Interviewer: How does a small helical protein grip a site made mostly of greasy side chains, many of them on loops? The target is a lipid/polyisoprenoid-binding YceI-like domain-containing protein from Acetobacter, possibly one domain of it, and the binder has 67 residues.

The target sequence is: MKRLLFVLLLFVPMLAHAATQNVILSAGNTTSRLHAKTLFMSVDGTFEKVVGALSYDPETQVCHIDLRMEVSSLKVGSALLRTAMLSGLMLDSDDHPSMRFAGDCQPKITNNKLETLLVGKLTMRGQTHPLTFKVRMHFSRNTLTEISSSATFDQRQWGLSTMLGTVQPLVQAETSIILK

The starting binder is: NRAREYLESMTDDQFRNAAEKAREFRGESGVVDDEDLRDPEFRADVEAFIRFILDAFGGDEGEELLA

The two are predicted to dock like this:
């Protein structure tokens, strides 16, 4: 008489994670830009000092980003414009020297099309609010070579002045991460 | 109020000087001519620049920058 009481307690092995890639972000591989408008000019700014981390899985398109920008590293068209943008009524770099975005890539199917959103929070001028970027992943020879993202936000939500209506409230943010 | 008072007190020469500073602020070059100064849209842009400067830097410092 064979007693076949097999209690198959399978330890579910910890699933092998997909090949997660980890990238240190810096000004060498990451560009962070802002685009704004006034009644009398367009403003294009780039942060020259950025640091952060990206983790991504090229198979699932899941990602996590944590990016910080030194506010005083903002480069714009003129020194006087830069001084105005860093002032206490705008970015207030003396009291709030760092901007930060942290978020996760979330693939989403809309009308049978895969769109990836970067859903996270922007900290700027000492305030933290939700911000979602549209993400584009760029491939060359089946290798991911660049992650680019864009969003539009209302700067008044973070407490920036629109200078008595001379500055448009909507700002476009763009980020590009070069992967090799 | 302060921007309105400043604008109302400007001479034509002061307004021309502010218009040239607005071009420099945008990173542009070129002399402001009489056709520019007669264009209502051009004048509105210069007035917006003056309001921006006075608000961003405060009235006293802003007026010094525009002088």
């Amino acid at each position: 008489m064979k007693r076949l009481l097999f209690v198959l307690l399978l330890f579910v092995p910890m699933l092998a994670h997909a090949a997660t890639q980890n990238v240190i972000l810096s000004a060498g591989n990451t560009t962070s830009r802002l685009h704004a408008k006034t009644l009398f000019m367009s403003v294009d700014g780039t942060f020259e000092k950025v640091v952060g981390a990206l983790s991504y899985d090229p198979e699932t398109q899941v990602c996590h980003i944590d990016l910080r920008m030194e506010v005083s590293s903002l480069k714009v068209g003129s020194a006087l414009l830069r001084t105005a943008m860093l002032s206490g009524l705008m970015l207030d770099s003396d009291d709030h020297p760092s901007m930060r975005f942290a978020g996760d890539c979330q693939p989403k199917i809309t009308n049978n099309k895969l769109e990836t959103l970067l859903v996270g929070k922007l900290t700027m001028r000492g305030q933290t609010h939700p911000l979602t970027f549209k993400v584009r992943m760029h491939f060359s020879r089946n290798t991911l070579t660049e992650i680019s993202s864009s969003a539009t936000f209302d700067q008044r939500q973070w407490g920036l002045s629109t200078m008595l209506g001379t500055v448009q409230p909507l700002v476009q943010a763009e980020t590009s991460i070069i992967l090799k | 109020n302060r921007a309105r008072e400043y604008l109302e007190s400007m001479t034509d020469d002061q307004f021309r000087n502010a218009a040239e500073k607005a071009r420099e602020f945008r990173g542009e070059s070129g002399v402001v001519d009489d056709e520019d100064l007669r264009d209502p849209e051009f004048r509105a842009d210069v007035e917006a620049f003056i309001r921006f400067i006075l608000d961003a830097f405060g009235g006293d410092e802003g007026e010094e920058l525009l002088a």

Designer: Such a site offers few polar anchors, so much depends on matching shapes. All structures and binding changes here are computed from modelled interfaces, not measured. At the start, F25 on the binder's second helix lies against target F40, M41, L80 and L81. From its fourth helix, F49 meets target F40, F52 reaches F40, A84, M163, T166 and V167, and F57 covers L80, T83 and A84.

Interviewer: What does D55->E do, on the binder's fourth helix?

Designer: The predicted effect is positive, and the mutation is kept. D55 touches target M163 and L164, and E55 adds L89. The extra methylene probably extends the nonpolar stem over these residues while letting the charge stay in water.

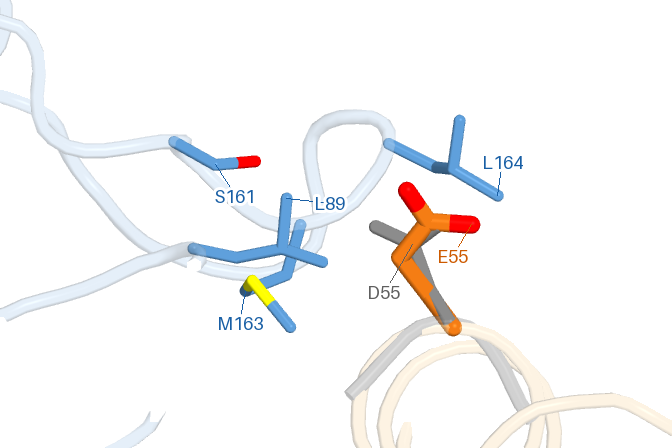
D55->E near target L89, M163 and L164, with the old side chain gray, the new one orange and target residues blue. In every panel, a dashed line is a polar contact in that particular model; the description keeps to bonds found in a majority of the models.

Interviewer: How about D13->A with F57->H?

Designer: Their predicted effect is strongly negative, so both are dropped. Binder D13 has no stable target contact, whereas F57 covers target L80, T83 and A84. A polar histidine may suit that patch less, but the candidate cannot be placed reliably, and the two mutations cannot be separated.

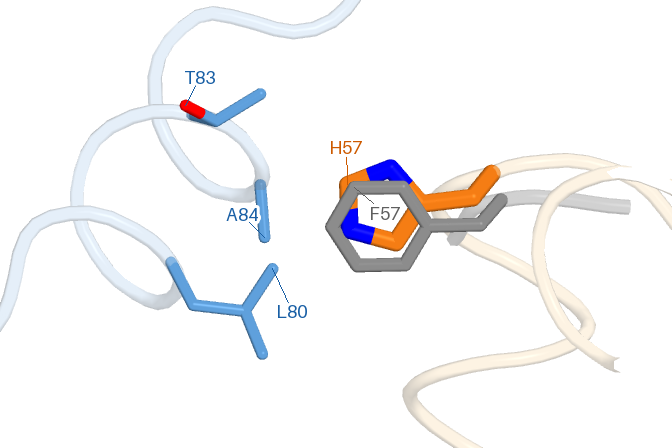
F57->H beside target L80, T83 and A84.

Interviewer: And D45->Y with A56->D, both on the fourth helix?

Designer: This pair has a large negative predicted effect and is discarded. Binder D45 rests against target F40, and A56 grazes A84 and M163. Burying a carboxylate there could be costly, or the tyrosine could be too bulky. With no trustworthy binding geometry, either is conjecture.

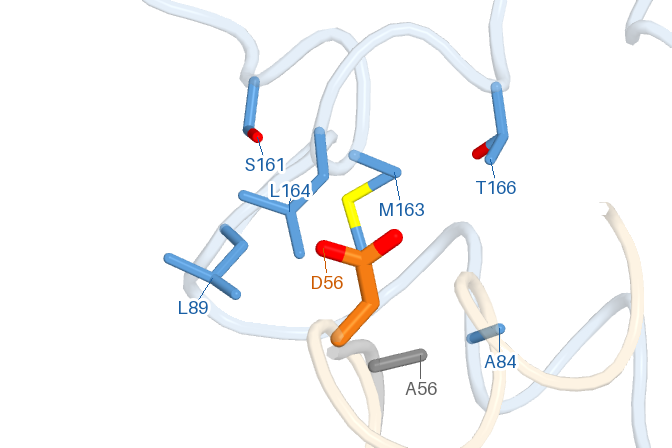
A56->D, overlaid on the earlier design's pose, near target A84, L89 and M163.

Interviewer: What happens with A48->L, I53->M and F57->H together?

Designer: The predicted effect is sharply negative, and the best design so far stays unchanged. Binder A48 touches target L39, I53 has no lasting contact, and F57 lies over L80, T83 and A84. Leucine might crowd the L39 loop, but the candidate's placement is too uncertain to assign blame.

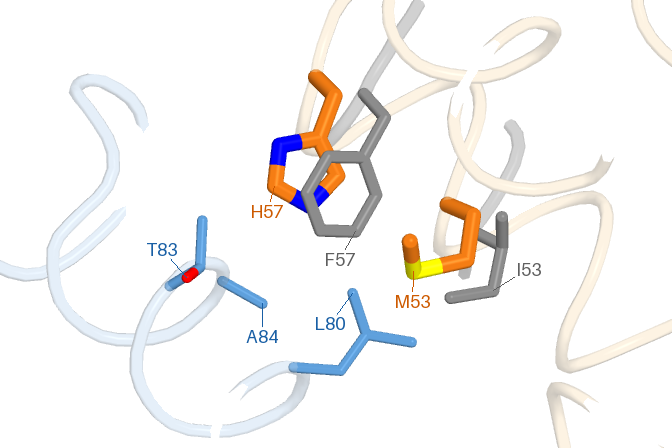
F57->H and I53->M near target L80, T83 and A84.

Interviewer: What about A22->F on the second helix and E64->R on the fifth?

Designer: Together they have a positive predicted effect, and both carry forward. Binder A22 makes no stable contact, but F22 reaches target F40, which A48 now touches too. Another aromatic ring around that loop phenylalanine plausibly buries more of it. Position 64 stays off the target with either residue, though a contribution from the charge reversal cannot be excluded.

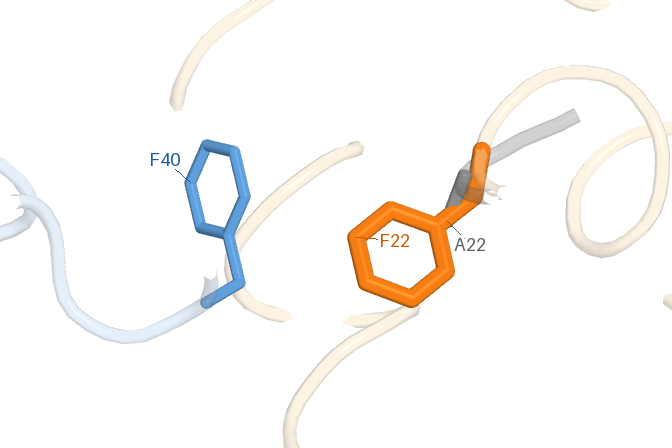
A22->F beside target F40.

Interviewer: Suppose the binder takes F25->L, F52->Y and A56->R.

Designer: The predicted effect is heavily negative, and none is retained. F25 and F52 are the binder's broadest contacts, both touching target F40, while A56 skims A84, S87 and M163. The candidate removes one ring, puts a hydroxyl on the other and adds a long, charged side chain. Any of these could disturb the nonpolar fit, and no dependable pose emerges to show which.

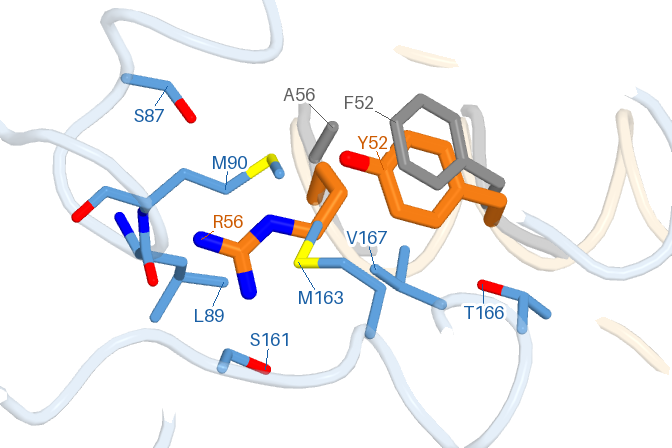
F52->Y and A56->R, overlaid on the earlier design's pose, near target S87, M90, M163 and V167.

Interviewer: How does D34->P, on the third helix, fare with I53->M?

Designer: It comes out positive in the predictions, and the pair joins the best design so far. Binder I53 only brushes target L80, whereas M53 settles against it, perhaps because an unbranched chain reaches farther. Position 34 is off the interface, although proline could stiffen the backbone, so credit is shared. The gain comes despite binder A48 losing target F40 and E55 losing L89.

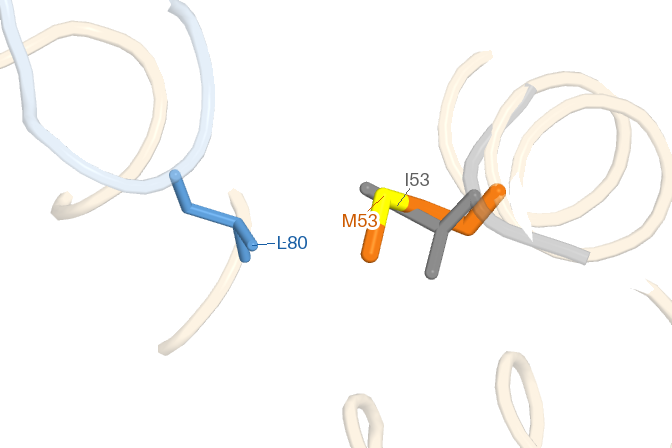
I53->M beside target L80.

Interviewer: What does F57->H do alone?

Designer: Its predicted effect is negative, so this candidate is set aside. Binder H57 still meets target T83 and A84 but loses the phenylalanine's contact with L80. The smaller, more polar ring seems to cover this target helix less well.

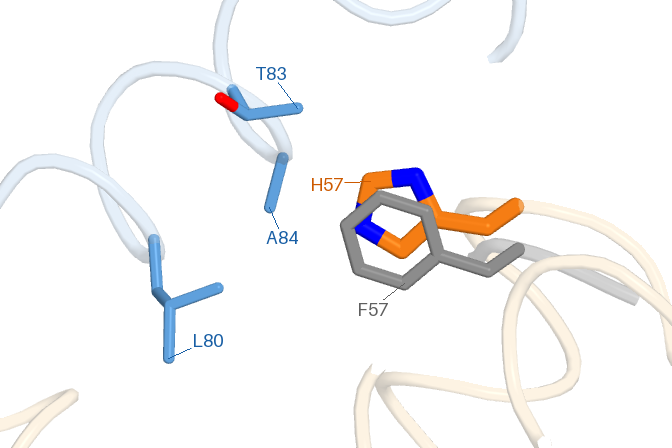
F57->H next to target L80, T83 and A84.

Interviewer: And F57->H combined with E5->R and D45->M?

Designer: The predicted effect is positive, and all three are adopted. Binder M45 touches target L39 as well as F40, replacing a charge with a flexible, greasy chain. Position 5, on the first helix, stays off the target, and H57 again lacks L80.

Elsewhere, binder K21 picks up target L80, the E24 backbone hydrogen-bonds to S78, and R26 hydrogen-bonds to the F40 backbone. Binder A48 lets go of target L39, and F52 of T166 and V167. Since histidine alone is unfavorable, its companions probably compensate. M45 is the visible suspect, but it is never isolated.

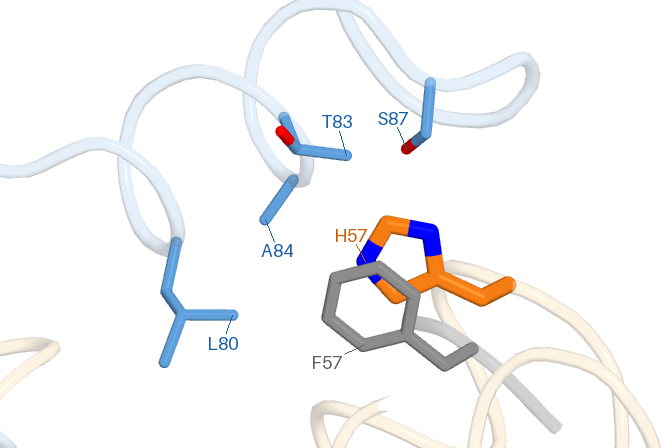
F57->H with target L80, T83, A84 and S87.

Interviewer: What comes of E55->Y with R64->E?

Designer: The predicted effect is neutral, so E55 and R64 stay. Binder Y55 meets the same target L89, M163 and L164 as glutamate, and position 64 still makes no contact. Binder L65 gains target L80, while a hydrogen bond from the A56 backbone to target S87 disappears. The ring offers no evident advantage, though the two mutations could offset each other.

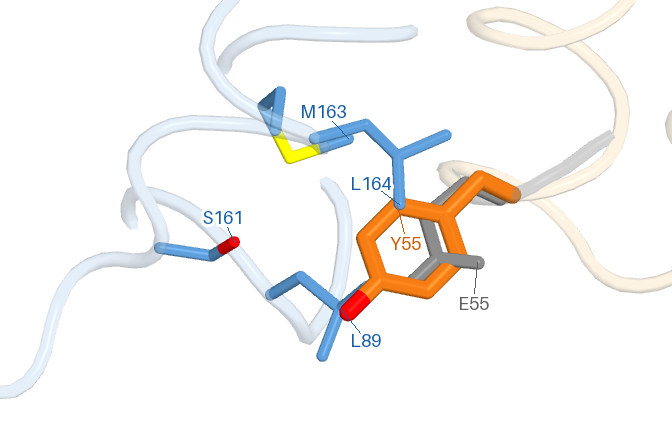
E55->Y near target L89, M163 and L164.

Interviewer: And K21->N with E55->L?

Designer: Here the prediction is negative, and neither is kept. Binder N21 still touches target L80, and L55 still touches L89, M163 and L164, so the contacts do not explain the loss. Asparagine does have less nonpolar stem than lysine, which might matter beside a leucine.

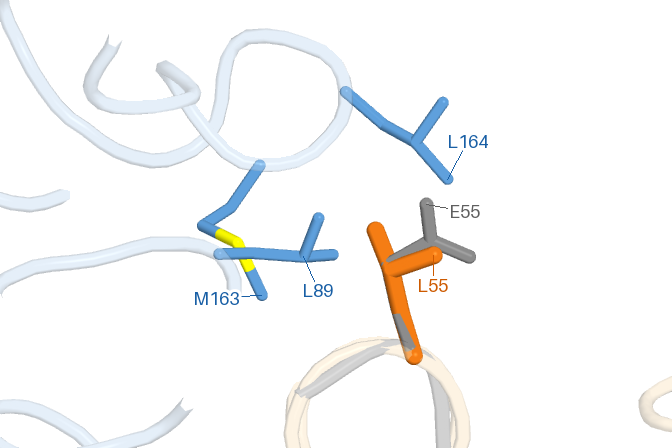
E55->L near target L89, M163 and L164.

Interviewer: What about K21->M, R51->E and L65->F?

Designer: A large negative predicted effect rules this candidate out. Binder M21 only grazes target L80, E51 meets T166 where arginine skimmed L164, and F65 gives up leucine's faint contact with L80. Binder F25, A48 and F52 gain nonpolar contacts, but R26 loses its bond to the target F40 backbone, M45 loses L39 and E55 loses L89. That suggests a shift of the whole binder, with no single mutation identifiable as the cause.

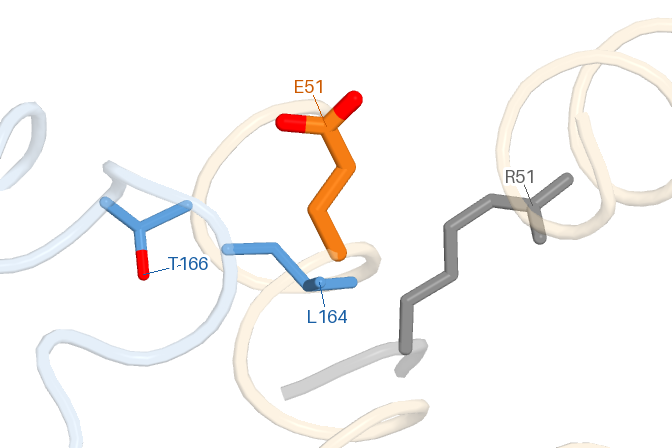
R51->E near target L164 and T166.

Interviewer: What if two alanines grow, with A48->I and A56->F?

Designer: The predicted effect is strongly negative, and the alanines remain. Binder I48 adds target L39 to F40, and F56 spreads over A84, S87, L89, M90 and M163. Yet binder K21 loses target L80, and the hydrogen bonds from E24 to S78 and from R26 to F40 vanish. Extra bulk on the fourth helix may lever the second out of position.

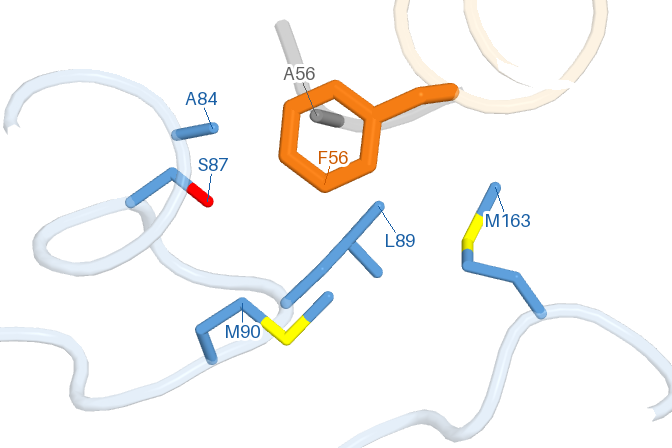
A56->F among target A84, S87, L89, M90 and M163.

Interviewer: How does L65->F do by itself?

Designer: It is markedly negative in the predictions, so leucine stays. Binder F65 now presses against target L80, which leucine only brushes, and F25, A48 and F52 gain contacts. However, K21 loses target L80, and the E24 and R26 hydrogen bonds go. This mutation could also account for the loss with K21->M and R51->E. Since the ring does not touch L80 in that candidate, I suspect it alters how the binder's helices sit, rather than simply colliding with the target.

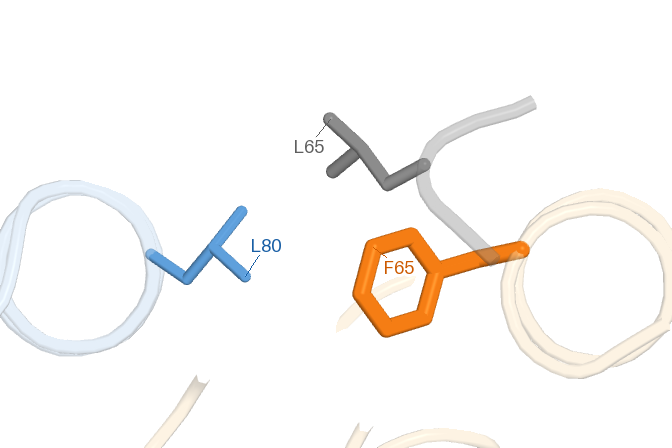
L65->F beside target L80.

Interviewer: What about F22->L, F49->A and L65->N?

Designer: The predicted effect is severely negative, and all are rejected. Binder F22 and F49 both flank target F40, and L65 lies at the edge of L80. Removing two rings probably opens up the pocket around F40, and asparagine could unsettle the fifth helix. The modelled complex is too uncertain to confirm either.

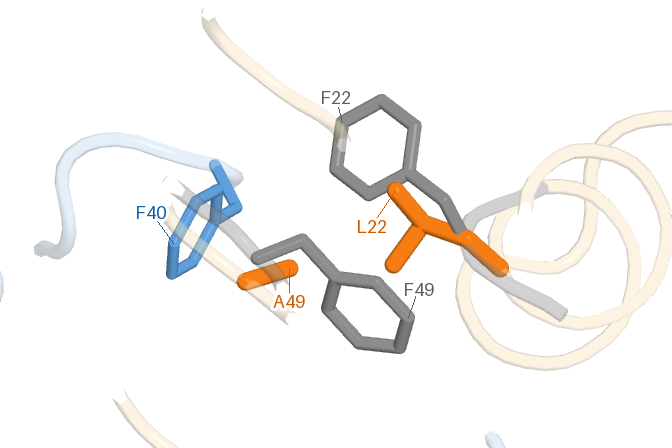
F22->L and F49->A, overlaid on the earlier design's pose, around target F40.

Interviewer: And K21->L with F25->Y, on the second helix?

Designer: This candidate is dropped for a large negative predicted effect. Binder K21 lies along target L80, and F25 sits among F40, M41, L80 and L81, where a hydroxyl might find no partner. No reliable pose results, as in the candidate containing F25->L. That suggests a preference for phenylalanine, though neither replacement comes alone.

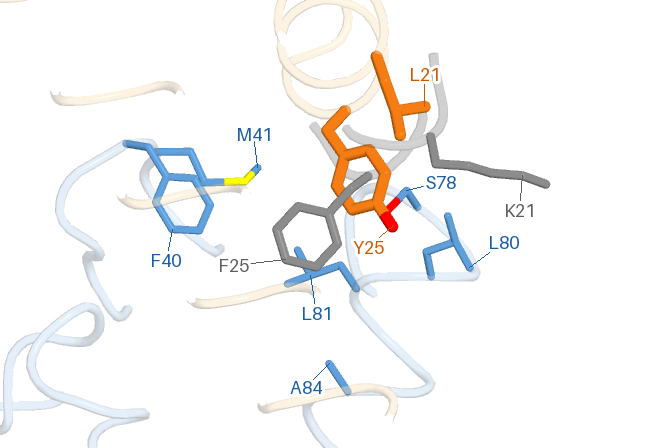
F25->Y and K21->L near target F40, M41, S78, L80 and L81.

Interviewer: What does F52->W do?

Designer: Its predicted effect is strongly negative, so F52 is retained. Binder W52 keeps target F40, A84, M90 and M163, adds T166 and V167, and hydrogen-bonds to T166. Binder L65 gains target L80, while E55 loses L89. These contacts hardly explain so large a loss. The site may simply be sized for phenylalanine, which would also fit the result for the candidate containing tyrosine here.

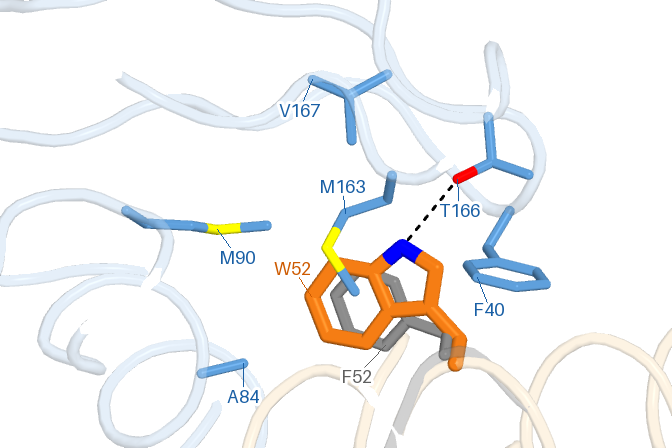
F52->W among target F40, A84, M90, M163, T166 and V167.

Interviewer: And F22->A with M53->L?

Designer: The pair is deeply negative in its predicted effect and is not kept. Binder A22 no longer reaches target F40, while L53 sits more firmly against L80 than methionine now does. Binder A48, R51 and F52 gain contacts, but K21 loses target L80, and the E24 and F25 backbones both lose their bonds to S78. Losing the ring may loosen the second helix, consistent with the earlier gain involving A22->F, although leucine could contribute.

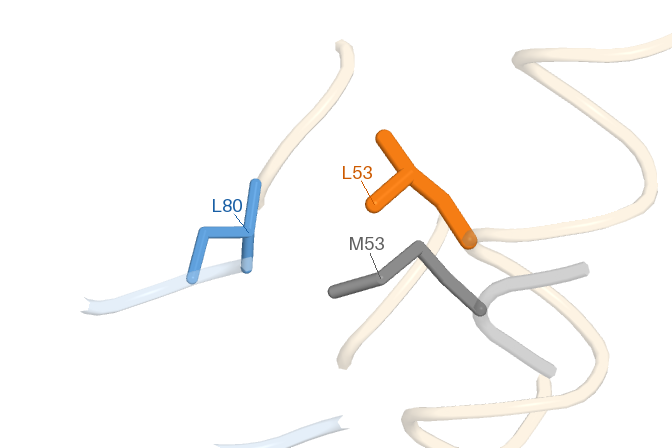
M53->L beside target L80.

Interviewer: Which design is best overall?

Designer: The one carrying E5->R, A22->F, D34->P, D45->M, I53->M, D55->E, F57->H and E64->R. Its predicted effect relative to the start is strongly positive, and its interface is modelled with confidence.

Its sequence is: NRARRYLESMTDDQFRNAAEKFREFRGESGVVDPEDLRDPEFRAMVEAFIRFMLEAHGGDEGERLLA

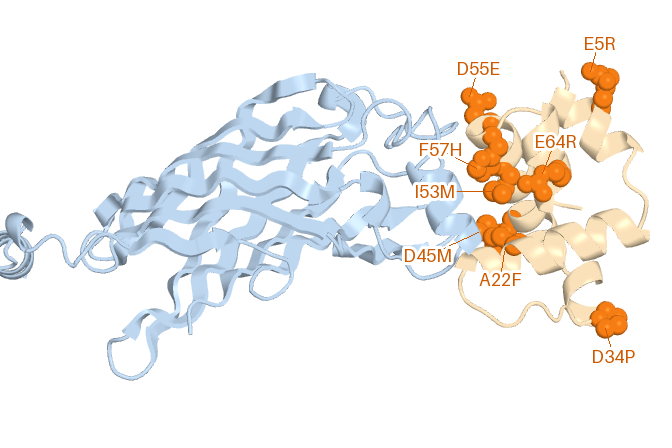
The whole final complex, with the target pale blue, the binder pale orange and side chains that differ from the start as orange spheres.

Interviewer: So what does this target want from a binder?

Designer: The predictions favor a nonpolar pocket around target F40, built from binder F22, F25, F49 and F52, with flexible M45 and small A48 alongside. F25 also reaches target M41, L80 and L81, and F52 reaches A84, M90 and M163. At the margins, they favor side chains with nonpolar stems and polar tips: binder K21 by target L80, and E55 by L89, M163 and L164. Hydrogen bonds from the binder's E24, F25 and A56 backbones to target S78 and S87, and from R26 to the F40 backbone, appear to hold the alignment. Histidine at binder position 57 is accepted in combination, but phenylalanine does better in the direct comparison.

The clearest things to avoid are tryptophan at binder position 52 and phenylalanine at 65. Less certainly, because those mutations come in groups, the predictions disfavor enlarging A48 or A56 and replacing the other phenylalanines around target F40. Added bulk often creates new contacts here while weakening predicted binding, so preserving the fit of the second and fourth helices seems to matter more than touching more of the target.